The target is a PqqD family protein from an uncultured Eubacterium species.

Target sequence: MKQTDGYLLRKVAEDYVLVPYGKRTEEVSQLITLSETAAFIYQCAGVADSLDDLVQMVCREYAADAAVVREDVCNVLTVLKTQGVLS

Starting nanobody, numbered sequentially along the chain: QVQLQESGGGLVQAGGSLRLTCALSERNDSIKILGWFRQPPGKEREFVASLNTDDGITHYTDSVKGRFTISRDNAENTLYLQMNSLKTEDTAVYYCAAIEMPGYSVSPFKIYWGQGTQVTVSS

Modelled complex:
């Protein structure tokens, strides 16, 4: 998985925002708000070697059950891909 | 709850075209993204194309760029995928999806899936 170039992840209050910069601003009309957990998944997706690796990173951070985490991770990745911020 | 039903799948020769249709059961202003996904035989479901319902901006996976077009008819509450120059690698079950995202937040969100339609591309 690869993060799309041209976004900065910035913390705003209790949430995070993906802020486009440079040429990316021509392709984006809406800011994407991420919860702390979704932001963590986004950051891990940039360095994880596989979906399984990403799920384990999330399980370690939140001490959570792998089956539940996998479904949540897959759903978040689905939304991020449809927004064009992850490929 | 919105329900999605795909149609338009079938058998087509390589180089041919198909148009997939997805009927949505209701309008919902919080549905911000409409999309198409596909599941090739023995593989996980993968992203194909998406459309933002507010500004009309589209995204495509690289392997379909220039060949596939996502569009919608808002009056008919219908999403389309026009698939041209089909290849055997495009063989998959195709799913439409609707993503409910209050305020463009990735949390909370909800994904509604269709049941899928089979596309088979023969050589």
């Amino acid at each position: 998985m690869k993060q799309t170039d041209g976004y900065l992840l910035r913390k705003v209050a209790e949430d995070y925002v993906l802020v486009p910069y440079g040429k990316r601003t021509e392709e984006v009309s809406q800011l994407i708000t991420l919860s702390e957990t979704a932001a963590f998944i986004y950051q891990c997706a940039g360095v994880a070697d596989s979906l399984d690796d990403l799920v384990q990173m999330v399980c370690r951070e939140y001490a959570a059950d792998a089956a539940v985490v996998r479904e949540d991770v897959c759903n978040v990745l689905t939304v991020l891909k449809t927004q064009g911020v992850l490929s | 709850q919105v329900q999605l039903q795909e149609s338009g799948g079938g058998l087509v020769q390589a180089g041919g075209s198909l148009r997939l249709t997805c009927a949505l059961s209701e309008r919902n202003d919080s549905i911000k993204i409409l999309g198409w996904f596909r599941q090739p035989p023995g593989k996980e479901r993968e992203f194909v194309a998406s459309l933002n319902t507010d500004d009309g901006i589209t995204h495509y996976t690289d392997s379909v760029k220039g060949r596939f077009t996502i569009s919608r008819d808002n009056a008919e509450n219908t999403l389309y995928l026009q698939m041209n120059s089909l290849k055997t690698e495009d063989t998959a079950v195709y799913y439409c999806a609707a993503i409910e995202m209050p305020g463009y937040s990735v949390s909370p969100f909800k994904i509604y899936w269709g049941q899928g339609t089979q596309v088979t591309v023969s050589s």

All structures and binding outcomes described here are computed predictions rather than measurements.

## Variant 1: Ser50 and Ser105

The starting nanobody, the first parent, receives two swaps: Ser50 to Gly in CDR2 and Ser105 to Thr in CDR3. Ser50 rests against target Thr82 and hydrogen-bonds to its backbone, while Ser105 grazes target Thr33. Against the target, this form is predicted to perform worse than the parent.

Thr105 fits more closely against Thr33, but Gly50, lacking a hydroxyl, loses the hydrogen bond and most of the contact. That loss probably outweighs the gain.

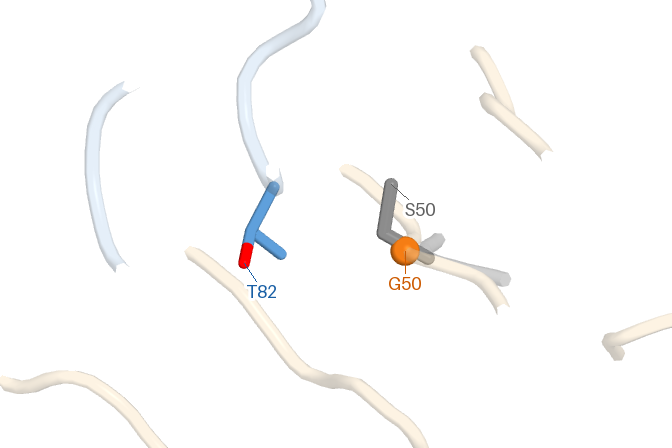
Ser50 to Gly beside target Thr82, with the old side chain in gray, the new residue in orange and the target in blue. Throughout, dashed lines are the polar contacts of just the one model drawn; a bond that most other predictions lack is treated as absent in the text.

## Variant 2: His59 and Tyr104

His59 to Leu replaces a CDR2 ring that meets target Gln83 and Gly84 and hydrogen-bonds to the Gln83 backbone. Tyr104 to Thr alters a CDR3 residue that lies against target Gln30 and pairs backbone to backbone with Thr33. The swaps are classed as affinity-reducing in the prediction.

Leu59 keeps only the Gln83 packing, as its side chain cannot hydrogen-bond. Thr104 still meets Gln30 but bonds to the backbone of target Leu31 instead, and binder Val106 leaves target Ala38. Either swap could be responsible.

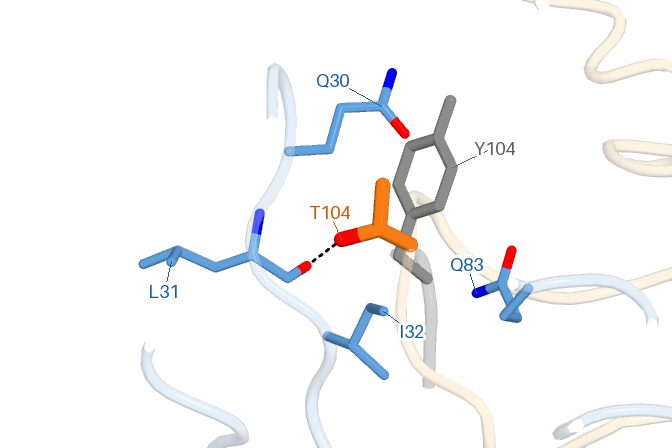
Tyr104 to Thr near target Gln30, Leu31 and Ile32.

## Variant 3: Ser50 and Ile57

Ser50 to Met replaces the hydroxyl bonded to target Thr82, and Ile57 to Val trims a CDR2 side chain that brushes target Glu27 and Ser29. The expected effect on affinity is strongly detrimental.

No reliable complex emerges, so new contacts cannot be assigned. Methionine may be too long for the space serine occupies, although its effect is not isolated.

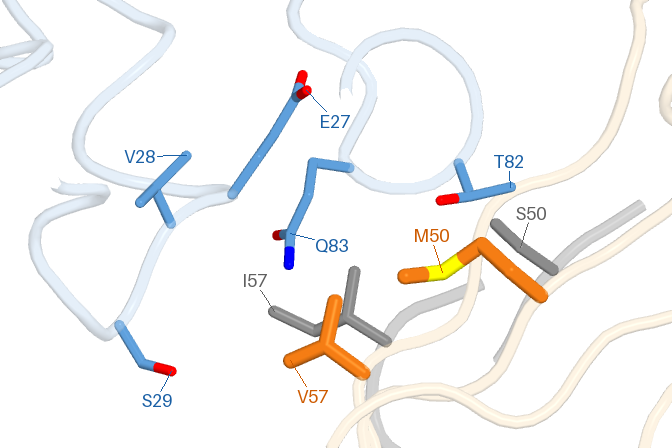
Ser50 to Met and Ile57 to Val, with target Glu27, Ser29 and Thr82.

## Variant 4: Asp55 and Ile57

Asp55 to Met and Ile57 to Val both fall in CDR2, where Asp55 hydrogen-bonds to target Ser29 and Ile57 skims Glu27 and Ser29. This form is predicted to bind less well than the parent.

Met55 makes only glancing contact with target Ser29 and Gln30, and Val57 has no lasting partner. Greasy side chains seem to offer this polar patch little in return for the lost bond.

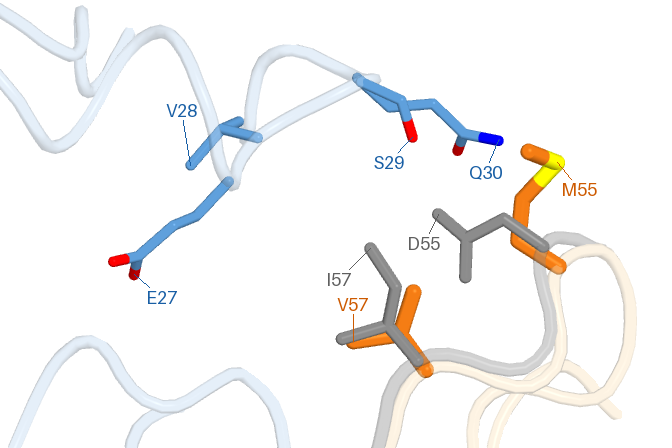
Asp55 to Met and Ile57 to Val opposite target Glu27 through Gln30.

## Variant 5: Ile99 and Ser105

Ile99 to Gly removes a CDR3 side chain seated on target Val79 and Thr82. Ser105 to Leu enlarges one at the edge of target Thr33. The prediction marks the pair as sharply affinity-reducing.

The binder cannot be placed with confidence. Glycine plausibly leaves a hollow over the target helix and loosens CDR3, though Leu105 may contribute.

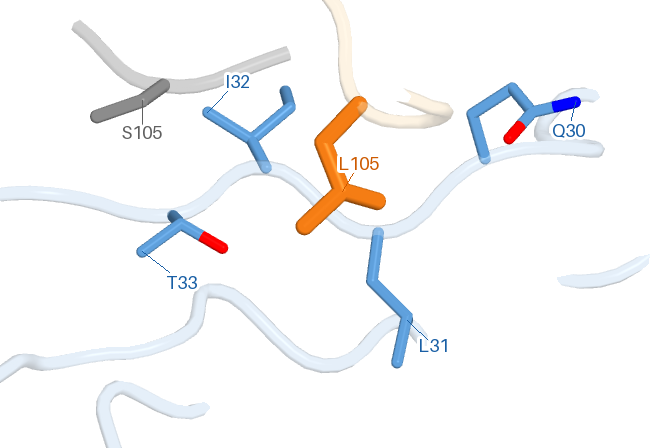
Ser105 to Leu, laid onto the parent's pose, beside target Gln30 through Thr33.

## Variant 6: Ser107 and Phe109

The CDR3 swaps are Ser107 to Leu and Phe109 to Tyr. Ser107 just reaches target Ser35, while Phe109 covers Asn75, Val76 and Val79 on the target helix. The computed effect on affinity is severely detrimental.

Tyr109 retains the packing and bonds to the Val76 backbone, Leu107 grazes Ser35 and Val76, and binder Tyr104 gains a hydrogen bond to target Gln30. These contacts do not explain the decline.

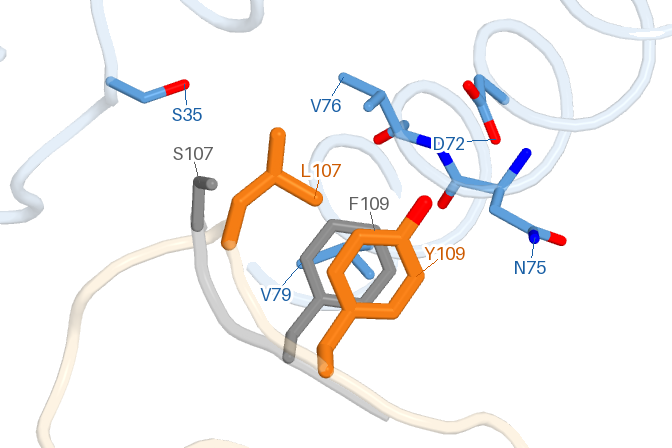
Phe109 to Tyr and Ser107 to Leu, with target Ser35, Asn75, Val76 and Val79.

## Variant 7: Asn28 and Ser107

Asn28 to Ser changes a CDR1 residue with no stable target contact, and Ser107 to Ala removes a hydroxyl near target Ser35. In the model, this form performs on a par with the parent, which is retained.

Ser28 stays free of the target, and Ala107 still brushes Ser35. The hydroxyl at 107 appears dispensable here.

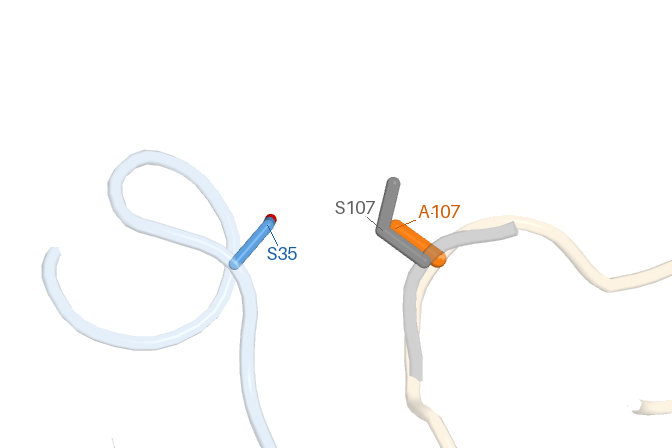
Ser107 to Ala next to target Ser35.

## Variant 8: Ser50 and Ser107

Ser50 to Asp puts a charge where serine bonds to the backbone of target Thr82. Ser107 to Asn enlarges the residue skirting target Ser35. Together they register as strongly affinity-reducing in the prediction.

No dependable binding geometry results. If serine donates its hydrogen to a backbone carbonyl, charged aspartate could not do likewise and would be costly to bury. A penalty from Asn107 is also possible.

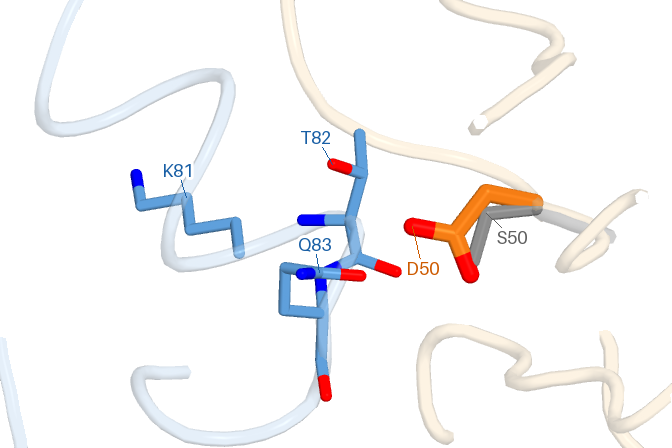
Ser50 to Asp, laid onto the parent's pose, near target Lys81, Thr82 and Gln83.

## Variant 9: Ser50 and Ser105

Ser50 to Gly again removes the side chain bonded to target Thr82, now with Ser105 to Arg at the light contact with target Thr33. The predicted effect on affinity is detrimental.

Arg105 lies along Thr33 and forms a salt bridge with target Asp15, while Gly50 scarcely reaches Thr82. Both Gly50 variants fall short despite added contact at 105, which points to the missing serine.

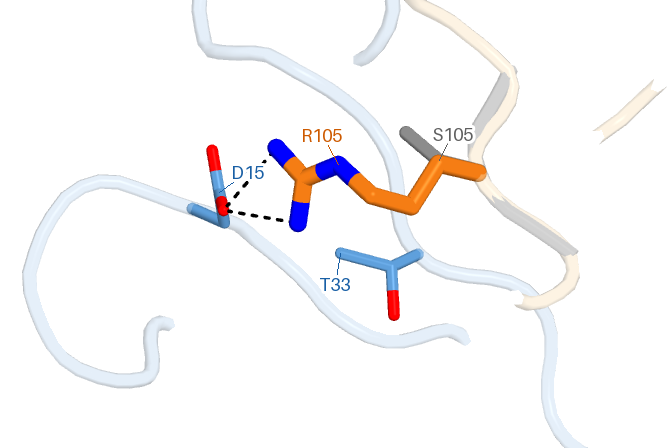
Ser105 to Arg with target Asp15 and Thr33.

## Variant 10: Tyr104 and Val106

Tyr104 to Arg and Val106 to Leu alter the residues whose backbones pair with Thr33 on the target strand. Tyr104 also meets target Gln30, and Val106 nestles against Leu34, Ala38 and Val79. This form is predicted to perform about as well as the parent and is not carried forward.

Arg104 only grazes Thr33, and Leu106 has no persistent contact. The contacts leave unexplained why so much can be lost without apparent cost.

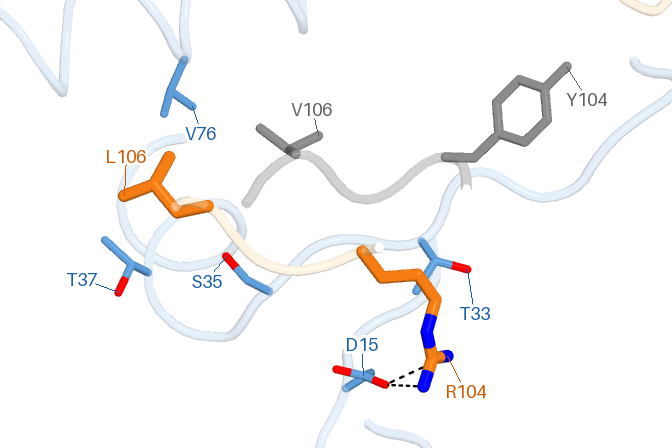
Val106 to Leu and Tyr104 to Arg near target Asp15, Thr33 and Ser35, with the parent laid onto the new pose.

## Variant 11: Ser50 and Ile57

Ser50 to Asp, at the hydrogen bond to target Thr82, is paired with Ile57 to Met, at the fringe of target Glu27 and Ser29. The computed verdict is heavily affinity-reducing.

The model finds no convincing complex. Asp50 has now given this result with two different companions, making it the likelier cause.

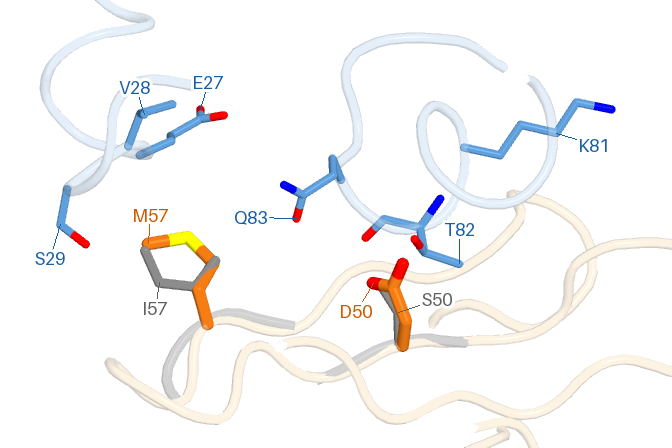
Ser50 to Asp and Ile57 to Met, laid onto the parent's pose, with target Glu27, Ser29 and Thr82.

## Variant 12: Asp55 and Ser105

Asp55 to Arg reverses the charge of the residue bonded to target Ser29, and Ser105 to Asn places an amide where serine skims target Thr33. A detrimental effect on affinity is expected.

Both new side chains rest against those same partners, but the Ser29 hydrogen bond is gone. As with Met55, its loss is a plausible reason.

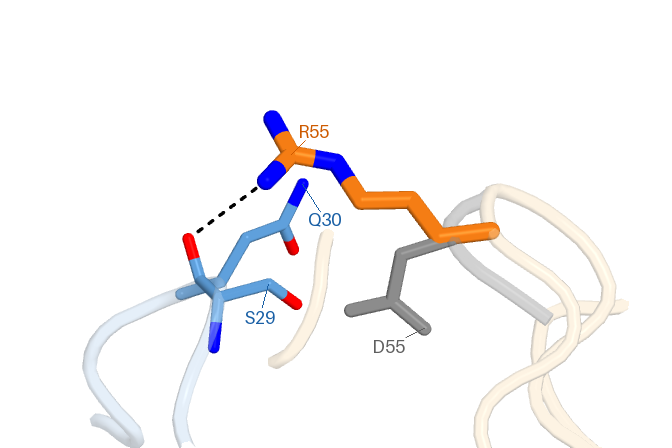
Asp55 to Arg beside target Ser29 and Gln30.

## Variant 13: Ile33 and Phe109

Ile33 to Leu reshapes a CDR1 contact with target Thr82 and Gln83. Phe109 to Tyr adds a hydroxyl to the ring over target Asn75, Val76 and Val79. Predicted performance is level with the parent, which stays.

Both positions keep their partners, and Tyr109 again bonds to the Val76 backbone. However, binder Phe37 loses its packing with Thr82, as does binder His59 with Gln83. Tyrosine seems tolerable, shifting suspicion in variant 6 toward Leu107.

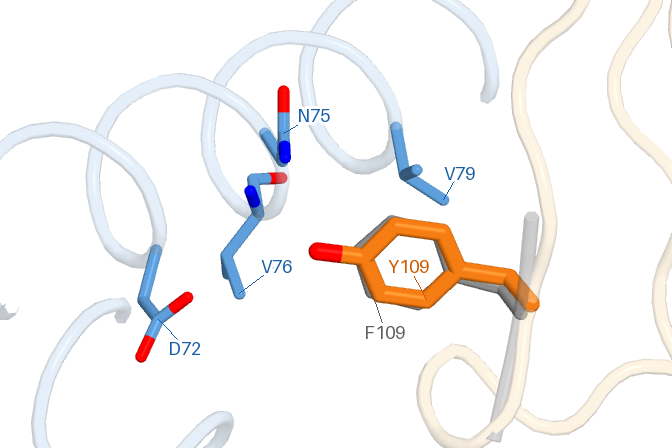
Phe109 to Tyr among target Asp72, Asn75, Val76 and Val79.

## Variant 14: Asp55 and Pro102

Asp55 to Asn neutralizes the partner of target Ser29, and Pro102 to Glu changes a CDR3 residue with no regular target contact. The pair is classed as affinity-enhancing in the prediction, and this variant becomes the parent.

Asn55 hydrogen-bonds to both Ser29 and target Gln30, perhaps because an amide keeps aspartate's reach while also donating hydrogens. Glu102 finds no stable partner, but could contribute through charge or loop flexibility.

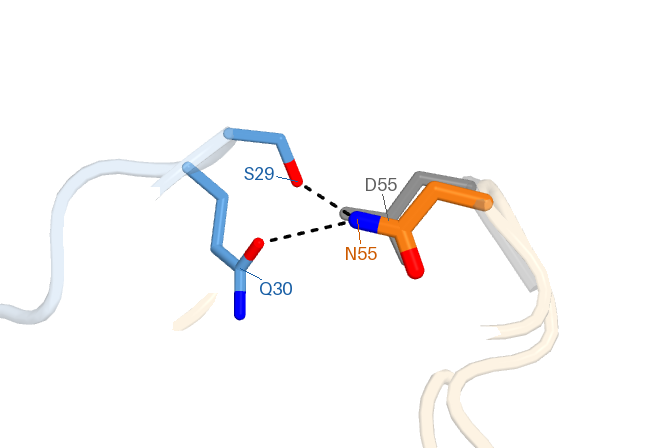
Asp55 to Asn beside target Ser29 and Gln30.

## Variant 15: Ser50 and Phe109

The new parent receives Ser50 to Met, at the bond to target Thr82, and Phe109 to Tyr, over target Asn75, Val76 and Val79. The modelled effect on affinity is highly detrimental.

No trustworthy arrangement of the two proteins emerges. Since Tyr109 is tolerated in variant 13 and both Met50 variants behave alike, crowding at position 50 is the likelier explanation.

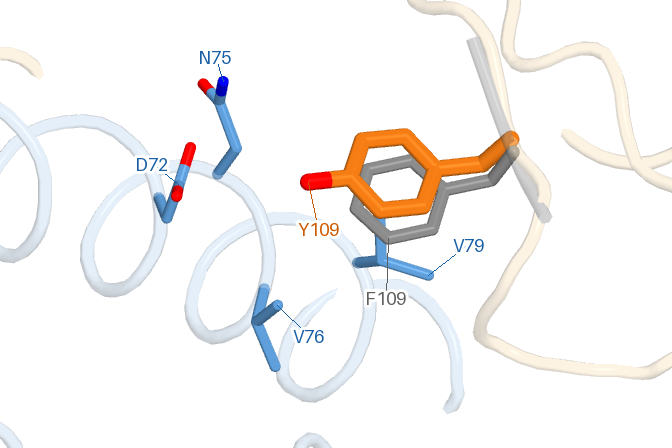
Phe109 to Tyr with target Asp72, Asn75, Val76 and Val79.

## Variant 16: Ile33 and Asn52

Ile33 to His puts a polar ring where isoleucine leans on target Thr82 and Gln83. Asn52 to Leu replaces a CDR2 residue that brushes target Gln30. This form is predicted to outperform the parent, and both swaps are carried forward.

His33 preserves the packing and hydrogen-bonds to both partners, which Leu52 also touches lightly. Binder Ile99 gains target Thr78 and binder Val106 gains target Ile32, while binder Asn55 loses its Gln30 bond and binder Ile111 leaves target Val79. Histidine plausibly satisfies polar groups that isoleucine merely covers, though Leu52 may share the credit.

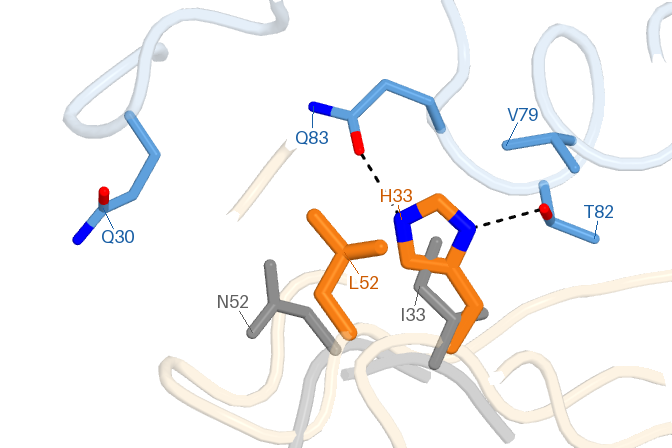
Ile33 to His and Asn52 to Leu, with target Gln30, Thr82 and Gln83.

## Variant 17: Ile57 and Pro108

Ile57 to Arg brings a positive charge to a faint contact with target Glu27. Pro108 to Asp changes a CDR3 residue without a consistent partner. The prediction labels the pair affinity-enhancing, and the variant takes over as parent.

Arg57 lies against Glu27 and forms a salt bridge, while Asp108 remains unengaged. Binder Asp54 gains a hydrogen bond to target Ser29, and binder Tyr104 and Ser107 settle against target Ile32 and Ser35, respectively. Charge pairing is a natural explanation, but removing proline may also help CDR3 adjust.

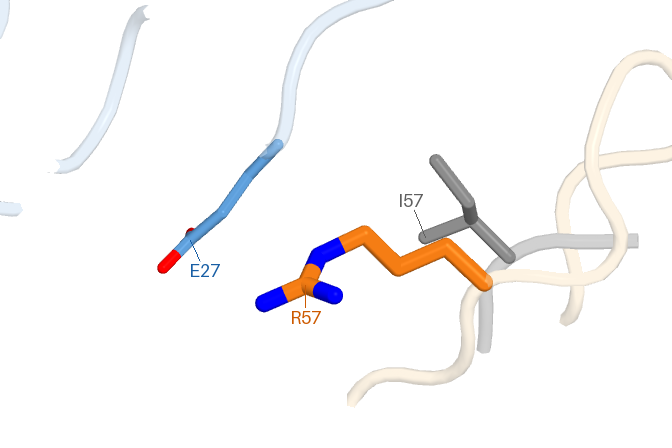
Ile57 to Arg beside target Glu27.

## Variant 18: His33 and Leu52

His33 to Ile removes the ring bonded to target Thr82 and Gln83, and Leu52 to Arg replaces a residue grazing the same pair. The expected effect on affinity is detrimental.

Ile33 keeps the packing without the hydrogen bonds. Arg52 bonds to target Ser29, but binder Asp54 ceases to. Binder Ile111 regains target Val79 as binder Ile99 loses target Thr78. With these exchanges roughly balanced, the histidine bonds look like the main loss.

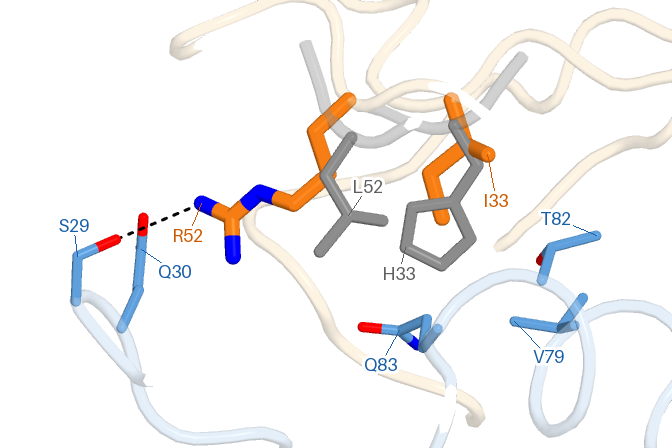
His33 to Ile and Leu52 to Arg, with target Ser29, Thr82 and Gln83.

## Variant 19: Ser105 and Val106

Ser105 to Leu, at the edge of target Thr33, accompanies Val106 to Lys. Val106 pairs with the Thr33 backbone and sits among target Ile32, Leu34, Ala38 and Val79. This form is predicted to perform worse than the parent, which is kept.

Leu105 only skims Thr33, and Lys106 trades valine's contacts for a salt bridge with target Asp15. Binder Asp54 and Asn55 lose their bonds to target Ser29, and binder Ile99 leaves target Thr78. A charge probably suits the nonpolar patch poorly, but variant 10 vacates it without penalty, so the distant losses may matter too.

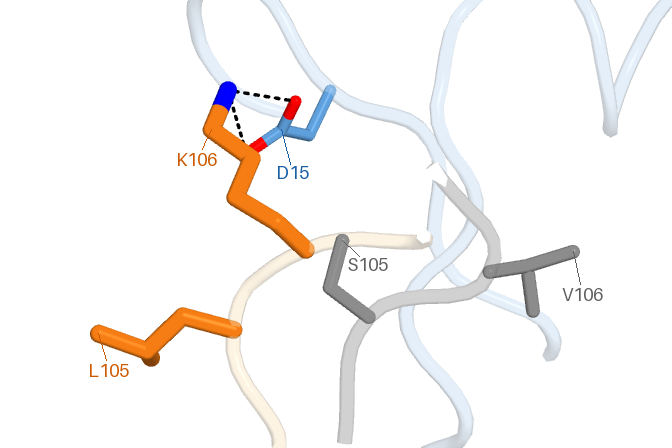
Val106 to Lys and Ser105 to Leu near target Asp15, with the parent laid onto the new pose.

## The resulting design

Variant 17 is the best overall, with a confidently modelled interface and far better predicted binding than the start. It carries Ile33 to His, Asn52 to Leu, Asp55 to Asn, Ile57 to Arg, Pro102 to Glu and Pro108 to Asp.

Final sequence: QVQLQESGGGLVQAGGSLRLTCALSERNDSIKHLGWFRQPPGKEREFVASLLTDNGRTHYTDSVKGRFTISRDNAENTLYLQMNSLKTEDTAVYYCAAIEMEGYSVSDFKIYWGQGTQVTVSS

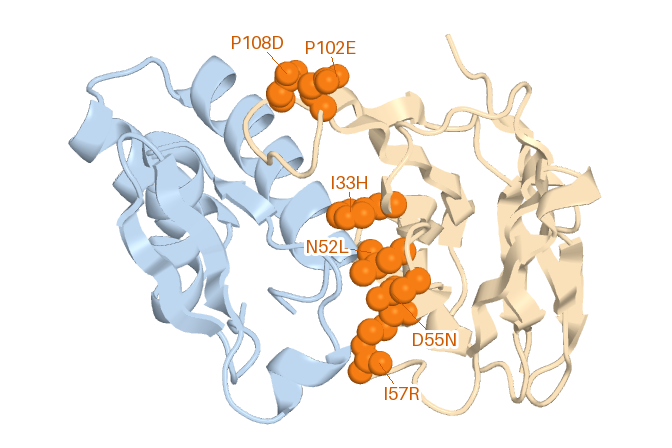
The whole final complex, with the target in pale blue, the binder in pale orange and side chains that differ from the start as orange spheres.

## What the target asks of a binder

The predictions favor a nonpolar cover over the target helix from Asn75 to Thr82, supplied by binder Ile99, Met101, Phe109 and Ile111 with framework Phe37, Phe47 and Trp113. At target Thr82 and Gln83, they favor side chains that both pack and hydrogen-bond: histidines at binder positions 33 and 59, and a small serine at 50. Every variant replacing that serine fares worse, especially with methionine or aspartate.

At the polar rim, the preferred binder has a short hydrogen-bonding residue at 55 facing target Ser29 and arginine at 57 facing target Glu27. Its framework Glu44 also pairs with target Arg70. Binder Tyr104 and Val106 join the target strand at Thr33, with valine filling the adjacent nonpolar patch, although this arrangement may not be indispensable.

The predictions argue against glycine at binder position 99, long side chains at 55, lysine at 106 and probably added bulk at 107. Because the swaps come in pairs, each preference is an inference. Overall, new hydrogen bonds and salt bridges are most often favored when the packing around them is largely preserved.